# Designing an antibody Fv against a Bacillota Rieske (2Fe-2S) protein

Target sequence: MVDNQKIGEEFVAVADSQSLSEGGFISCLVRKEPVLITRVKEKLYAVSGVCSHAYSELSDGELEGERLYCSLHFACFDVRTGQVLEGPTDKPLKTFEVVESEGRIWIR

Starting Fv, with each chain numbered sequentially: VH: EVKLVESGEGLVKPGGSLKLSCAASGFTFDDYRMSWVRQTPEKRLDWVAYITDAGKVKYYADTVKGRFTISRDNARNTLYLQMSSLKSEDTAMYYCTRTEGGIGTQIFDVWGTGTTVTVSS VL: DIVMTQSQKFMSTSVGDRVSVTCKASQNVDSAVAWYQQKSGQSPKVVIYSASTRYSGVPDRFTGSGSGTDFTLTISNVQSEDLAEYFCHQFWMIPITFGGGTKLEIK

Computed backbone of the complex, before any changes:
Amino acid sequence: MVDNQKIGEEFVAVADSQSLSEGGFISCLVRKEPVLITRVKEKLYAVSGVCSHAYSELSDGELEGERLYCSLHFACFDVRTGQVLEGPTDKPLKTFEVVESEGRIWIR
Amino acid sequence: EVKLVESGEGLVKPGGSLKLSCAASGFTFDDYRMSWVRQTPEKRLDWVAYITDAGKVKYYADTVKGRFTISRDNARNTLYLQMSSLKSEDTAMYYCTRTEGGIGTQIFDVWGTGTTVTVSS
Amino acid sequence: DIVMTQSQKFMSTSVGDRVSVTCKASQNVDSAVAWYQQKSGQSPKVVIYSASTRYSGVPDRFTGSGSGTDFTLTISNVQSEDLAEYFCHQFWMIPITFGGGTKLEIK
């Protein structure tokens, strides 16, 4: 259950902080948009949850450092910026602002 | 000179195992994604497996998934293909390939000389 | 899987002629297509990538064209050393797939 009264009206709570380990993935919906959240070097990053090439869930992919690999295409993205690093086209992932507060993960 | 040399050729029976190696020289090996591509006796090219430069992310053709493992040793500039549960349809010339290119430009720009795997009863 | 179809398995031509090798993808692959040349007893070598860009050192008599699903490799002023098999391939999605090949004979 998301409670956006705790950080401000723009942020929504999506998960407990302890549910996301280093290099792990959380998939969620934020305002009906699929979002993938990961932790890299103790920092949180959130990007669109679907590959920019076609509807493929990026949670089915792999993370190698900051490189997020699509399971369907030879595409990889810098998970910190959504920028395409390799792939058939140069269409970036949308990024989201994410913070940890009071043991919970919040996104806007 | 950029060079890829495969080894480990063999004649094996169905159900057997074989490990192929590919020695790389003339370039910074750990900067490149690598693949195995095979050419059947009918001359068809089949992509087999792909590995990222750091070696963590791997992709396989459905026909080999669960039976083959691609790996690399960046300290030794060597790519490997561990093959198990071999079938007659795995009979082919196996090429080690280097992947070059980024966005919209990916190719196998360097191919090794190939090594032969024959699976026959 | 994206099927790459080279409908002509064999083509025969003469030195000085112009020949076109075709490749059709079963779905849109934009320009993520390359062409490989394989001479007898040798490994494949890339000649065209991104559908129309010549690889370094490839003579300008080789040209690539097409996008989407229909791709063509054209060799103008064919030379005897162009005797080879030519394969298209797509790098759009997993698995990577190749065309069945077109063997070019020089009369």

All structures and binding effects here are a model's predictions, and none has been measured.

## The loops around target Phe74 and Gly87

Q: Is the starting binder improved by H:Y50V/H:G102Y/L:D30Q?

A: It appears not; predicted binding is far worse. In the starting design, H:Tyr50 (H: marks the heavy chain, L: the light, and unprefixed residues are the target's) rests against Phe74. H:Gly102 in CDR-H3 makes a backbone hydrogen bond with Gly87, while L:Asp30 only grazes Thr89.

The mutant cannot be placed on the target with confidence. Shrinking an aromatic partner of Phe74 or crowding a close backbone pairing could each be costly, but this round cannot separate the mutations. The starting design remains the incumbent, the best so far.

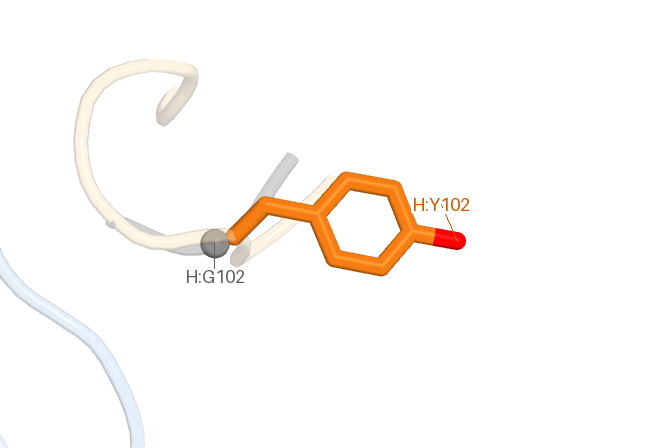
H:G102Y, with no target residue near enough to draw; close-ups show old side chains in gray, new ones in orange and target residues in blue. Each close-up shows one of several predicted models, with close polar atoms joined by dashes; the text goes by what most predictions agree on, which may be fewer bonds.

Q: Going by the predictions, is H:A54V/H:G101I worth synthesizing for tighter binding?

A: Yes, likely worth it. H:Val54 in CDR-H2 lies against Glu64, as the alanine did. H:Ile101 gives CDR-H3 a contact with Glu86, where glycine had no lasting one. Nearby, H:Asp53 gains a salt bridge to Arg67, and H:Arg33 hydrogen-bonds to Tyr69, although it also approaches the like-charged Arg67. H:Ile103 lets go of Thr89.

The branched side chains may fill spare room and settle the polar network around them, though neither can be credited alone. Both join the incumbent.

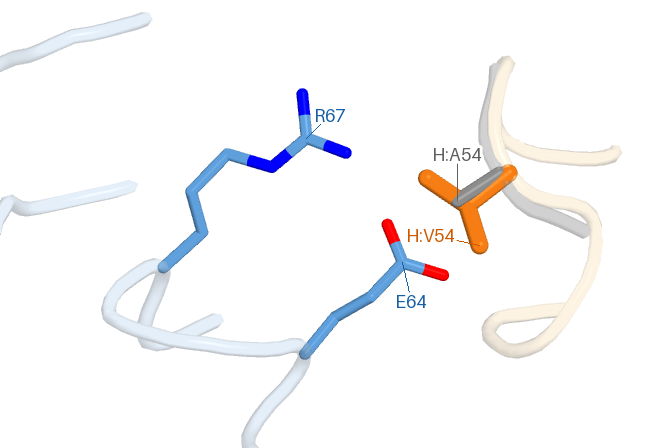
H:A54V with target Glu64 and Arg67.

Q: Does L:A32F weaken the modelled interaction?

A: Yes, severely. L:Ala32 in CDR-L1 just brushes Pro88, and the phenylalanine packs against it. CDR-H3 suffers, however: H:Gly104 loses its backbone hydrogen bond with Gly87, H:Ile103 leaves Asp90, and H:Gln106 trades its Phe74 contact for a hydrogen bond to the Gly87 backbone.

In this setting, the ring seems to win its contact by disturbing the neighbouring loop. The incumbent stays.

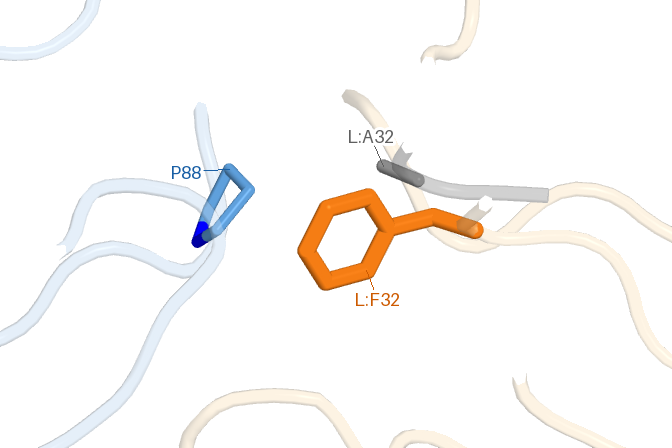
L:A32F with target Pro88.

Q: What is H:Y59L/H:G104Y/L:I94F predicted to do to complex formation?

A: Formation is predicted to be strongly disfavoured. All three original residues hydrogen-bond to the target's backbone. H:Tyr59 reaches Cys70 and also touches Phe74, H:Gly104 pairs with Gly87, and L:Ile94 pairs with Leu72 while nestling against Leu72, His73 and Phe74.

No reliable binding mode emerges for the mutant. Leucine lacks tyrosine's hydroxyl, and the two new rings may be hard to accommodate, but the culprit is unknown. The mutations are dropped.

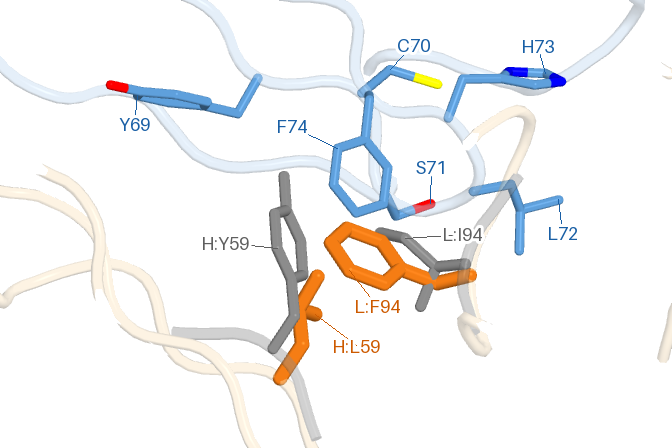
L:I94F and H:Y59L with target Tyr69, Cys70, Ser71, Leu72, His73 and Phe74.

## The heavy chain at target Glu64 and Glu86

Q: Is complex formation predicted to be favoured or disfavoured by H:T52G?

A: Disfavoured. H:Thr52 in CDR-H2 hydrogen-bonds to Glu64 and leans on Tyr69, jobs well suited to a side chain with both a hydroxyl and a methyl group. Glycine does neither. H:Lys56 picks up packing and a salt bridge with Glu62, but apparently too little to compensate, so threonine stays.

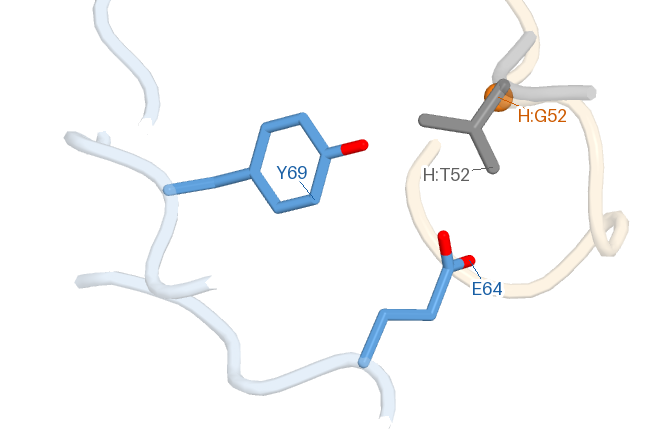
H:T52G with target Glu64 and Tyr69.

Q: Is predicted binding gained or reduced with H:R33Q?

A: Reduced, by a wide margin. H:Arg33 in CDR-H1 forms a salt bridge with Glu86 and a hydrogen bond to Tyr69. Glutamine offers only a neutral hydrogen bond to Glu86. The H:Asp53 bridge to Arg67 also disappears, along with a backbone hydrogen bond from H:Val57 to Glu64.

Arginine thus seems to organize the surrounding network, which outweighs its awkward closeness to Arg67. The incumbent keeps it.

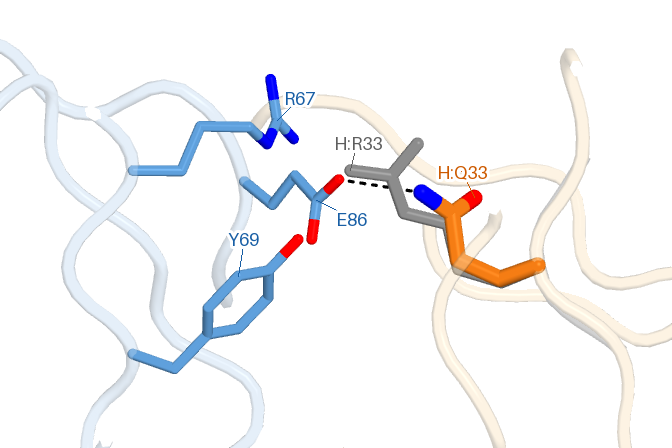
H:R33Q with target Arg67, Tyr69 and Glu86.

## Around target Phe74 and Pro88

Q: Is the incumbent improved by L:I96T?

A: It appears not; predicted binding hardly changes. L:Ile96 in CDR-L3 touches Phe74, and so does the smaller, more polar threonine. Both branch at the beta carbon, which may be enough for this contact. With nothing gained, isoleucine is retained.

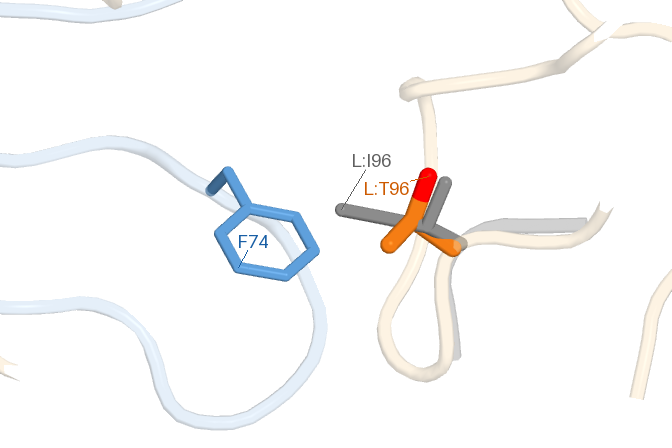
L:I96T with target Phe74.

Q: Do the predictions make H:Q106F worth synthesizing for tighter binding?

A: Yes, it is expected to bind more tightly. In the incumbent, H:Gln106 of CDR-H3 lies against Phe74, and phenylalanine keeps the same partner. The difference is probably in the quality of that contact: an aromatic ring suits another ring better than a polar amide does, and is easier to bury. H:Phe106 is carried forward.

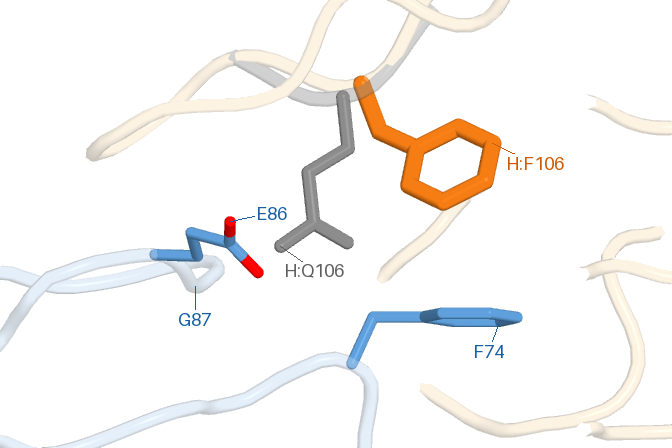
H:Q106F with target Phe74, Glu86 and Gly87.

Q: Does L:F91W weaken the modelled interaction?

A: No, the interaction is predicted to tighten. L:Phe91 in CDR-L3 contacts Pro88 in the incumbent, whereas tryptophan spans Phe74, Gly87 and Pro88. H:Ile101 now reaches Phe74 as well.

The broader indole plausibly covers the two target loops together, and its flat face is a good match for proline and glycine. This variant becomes the incumbent.

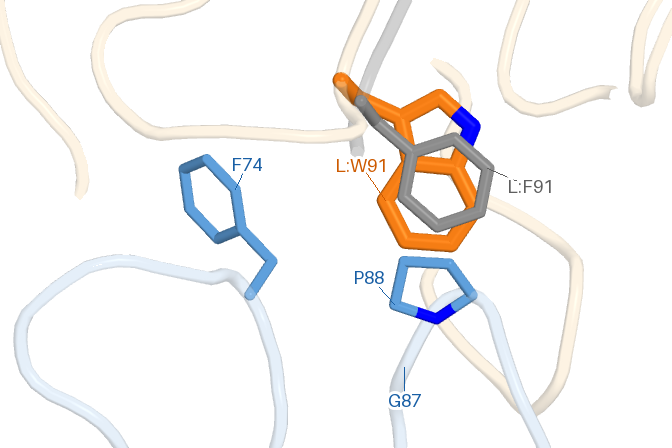
L:F91W with target Phe74, Gly87 and Pro88.

Q: How is H:Y50F/H:I101G expected to affect complex formation?

A: Formation is predicted to be disfavoured. H:Phe50 preserves the tyrosine's contact with Phe74. Returning H:Ile101 to glycine removes its packing on both Phe74 and Glu86, although H:Arg33 now presses against Glu86.

The missing isoleucine is the more visible explanation, but the loss of the tyrosine hydroxyl could also matter. Neither mutation is kept.

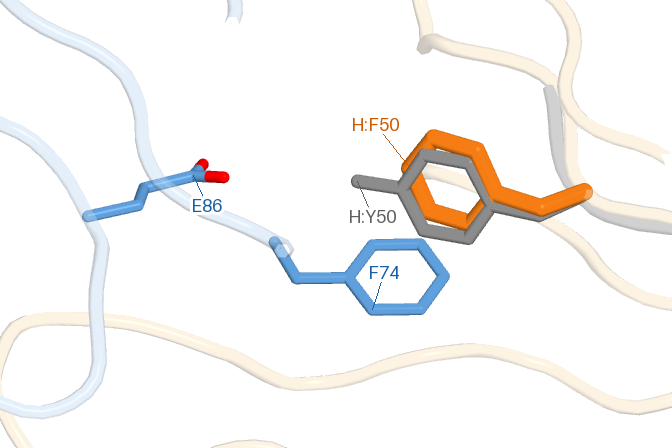
H:Y50F with target Phe74 and Glu86.

Q: Does the model favour or disfavour complex formation with L:W92T?

A: Neither; formation looks about the same. L:Trp92 in CDR-L3 rests on His53 and Pro88, while threonine only skims those two, His73 and Phe74. The contacts do not explain why losing so large a ring costs so little. Tryptophan remains in the incumbent.

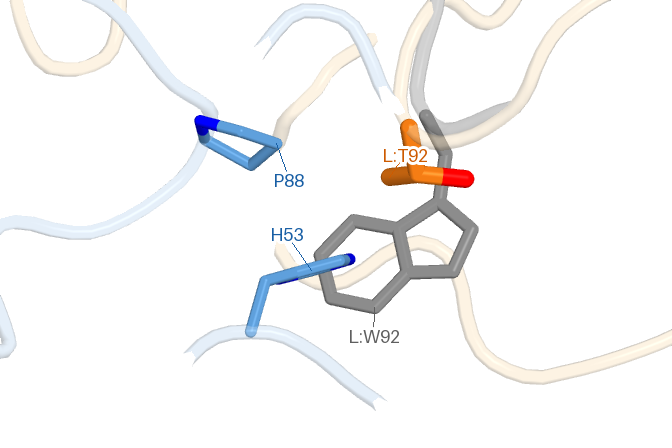
L:W92T with target His53 and Pro88.

## Target Asp90 and the loops beside it

Q: Is predicted binding gained or reduced with H:G104K/L:V29I/L:A32F?

A: Gained. H:Lys104 keeps the glycine's backbone bond with Gly87, lies along Thr89 and Asp90, and forms a salt bridge with Asp90. L:Phe32 packs against His53 and Pro88, where alanine had no persistent contact. Light-chain position 29 has no stable target contact with either residue. Elsewhere, H:Tyr59 gains Ser71, while three packing contacts lapse: H:Thr52 with Glu64, L:Trp91 with Phe74 and L:Trp92 with Pro88.

L:A32F did badly alone, when the Gly87 bond at heavy-chain position 104 broke. Here that bond survives, perhaps because lysine tethers the loop, though H:Phe106 and L:Trp91 have also arrived since then. All three mutations enter the incumbent, their separate contributions unknown.

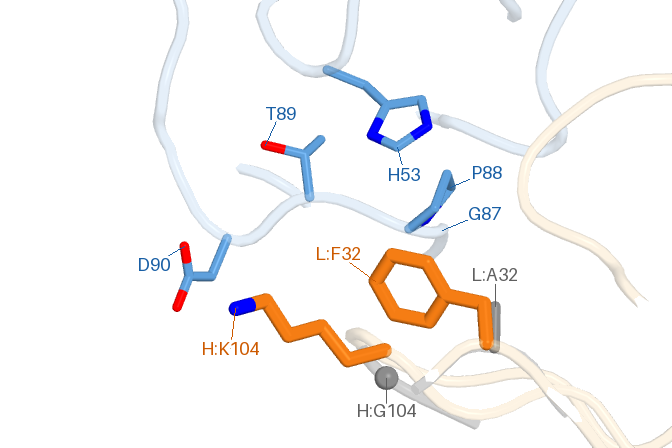
H:G104K and L:A32F with target His53, Gly87, Pro88, Thr89 and Asp90.

Q: Is the incumbent improved by H:F106W?

A: It appears not; predicted binding drops sharply. Tryptophan still touches Phe74, as phenylalanine did, but H:Ile101 loses Phe74, H:Tyr59 loses Ser71, and the backbone bond between H:Lys104 and Gly87 breaks. The indole is probably too bulky for this space and displaces its neighbours. Phenylalanine stays.

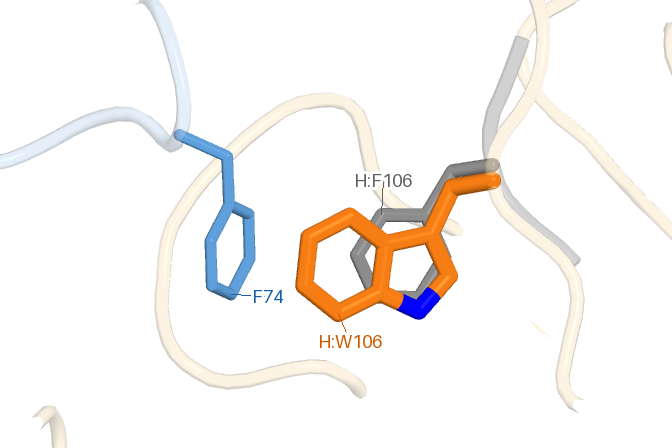
H:F106W with target Phe74.

Q: Is H:D53E/H:G55R/H:K104E worth synthesizing if the goal is tighter predicted binding?

A: No, it probably binds far worse. H:Glu53 lacks the aspartate's salt bridge to Arg67 yet remains near the negative Glu64. H:Arg55, like the glycine before it, only grazes Glu64. H:Glu104 gives up all of the lysine's contacts with Gly87, Thr89 and Asp90, and L:Met93 gains one with His73.

Repulsion between H:Glu104 and Asp90 is a plausible cause, but two salt bridges vanish together, so blame cannot be apportioned. The incumbent stands.

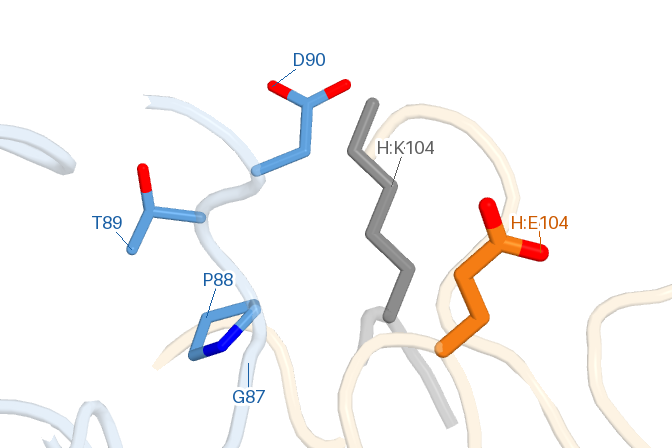
H:K104E with target Gly87, Pro88, Thr89 and Asp90.

Q: Does H:F106Q/L:I94T weaken the modelled interaction?

A: Yes, greatly. H:Gln106 gives up phenylalanine's contact with Phe74 and merely brushes Gly87. L:Thr94 retains isoleucine's backbone bond to Leu72 and its packing on Leu72 and Phe74, but loses His73. H:Ile101 also leaves Phe74, and H:Lys104 loses its Gly87 bond and its packing on Asp90.

New contacts from H:Trp47 and L:Trp91 to Phe74, and from L:Met93 to His73, apparently cannot make up for this. The result fits the earlier preference for H:Phe106, although L:I94T may contribute. Both mutations are discarded.

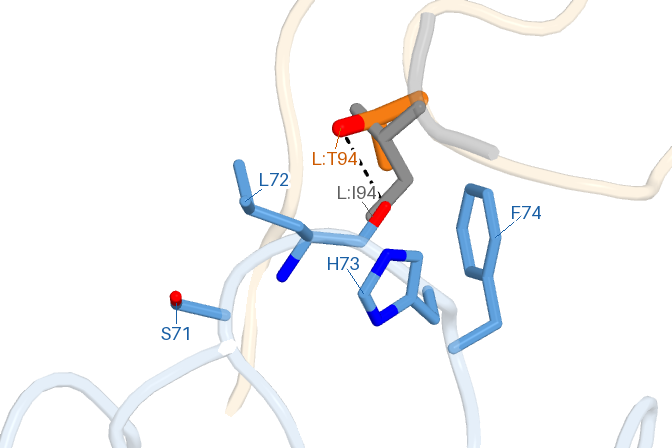
L:I94T with target Ser71, Leu72, His73 and Phe74.

## The whole interface

The best design carries H:A54V/H:G101I/H:G104K/H:Q106F/L:V29I/L:A32F/L:F91W. It has a confidently modelled interface and is predicted to bind far better than the start.

Final Fv: VH: EVKLVESGEGLVKPGGSLKLSCAASGFTFDDYRMSWVRQTPEKRLDWVAYITDVGKVKYYADTVKGRFTISRDNARNTLYLQMSSLKSEDTAMYYCTRTEIGIKTFIFDVWGTGTTVTVSS VL: DIVMTQSQKFMSTSVGDRVSVTCKASQNIDSFVAWYQQKSGQSPKVVIYSASTRYSGVPDRFTGSGSGTDFTLTISNVQSEDLAEYFCHQWWMIPITFGGGTKLEIK

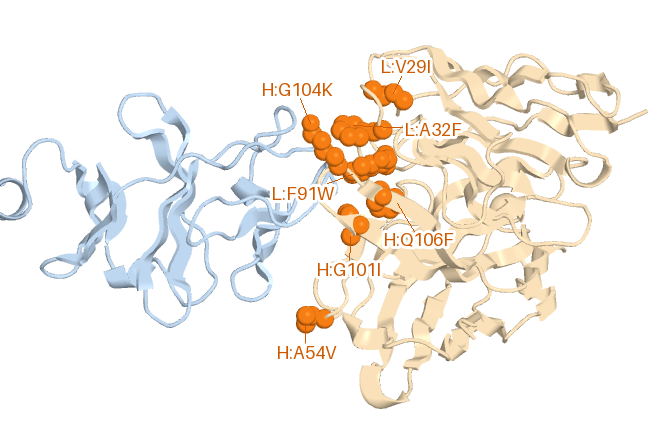
The final complex, with the target in pale blue, the binder in pale orange and side chains that differ from the start as orange spheres.

What does this target want? The predictions favour a snug hydrophobic surround for Phe74, supplied by H:Tyr50, H:Tyr59, H:Ile101, H:Phe106, L:Ile94 and L:Ile96. Size matters: phenylalanine beats both glutamine and tryptophan at heavy-chain position 106, while the larger L:Trp91 suits Gly87 and Pro88. L:Phe32 fits beside His53 and Pro88, but was favoured only in the later combination. Light-chain positions 92 and 96 each tolerate threonine.

Around that core, the favoured design pairs H:Arg33 with Glu86, H:Asp53 with Arg67 and H:Lys104 with Asp90, and gives Glu64 a hydrogen bond from H:Thr52 and packing from H:Val54. It also keeps backbone bonds from CDR-H3 to Gly87 and from L:Ile94 to Leu72.

The predictions argue against neutralizing H:Arg33, stripping away the H:Thr52 side chain and, less certainly, placing an acid opposite Asp90. They also warn against adding bulk that wins a local contact while loosening CDR-H3's hold on Gly87.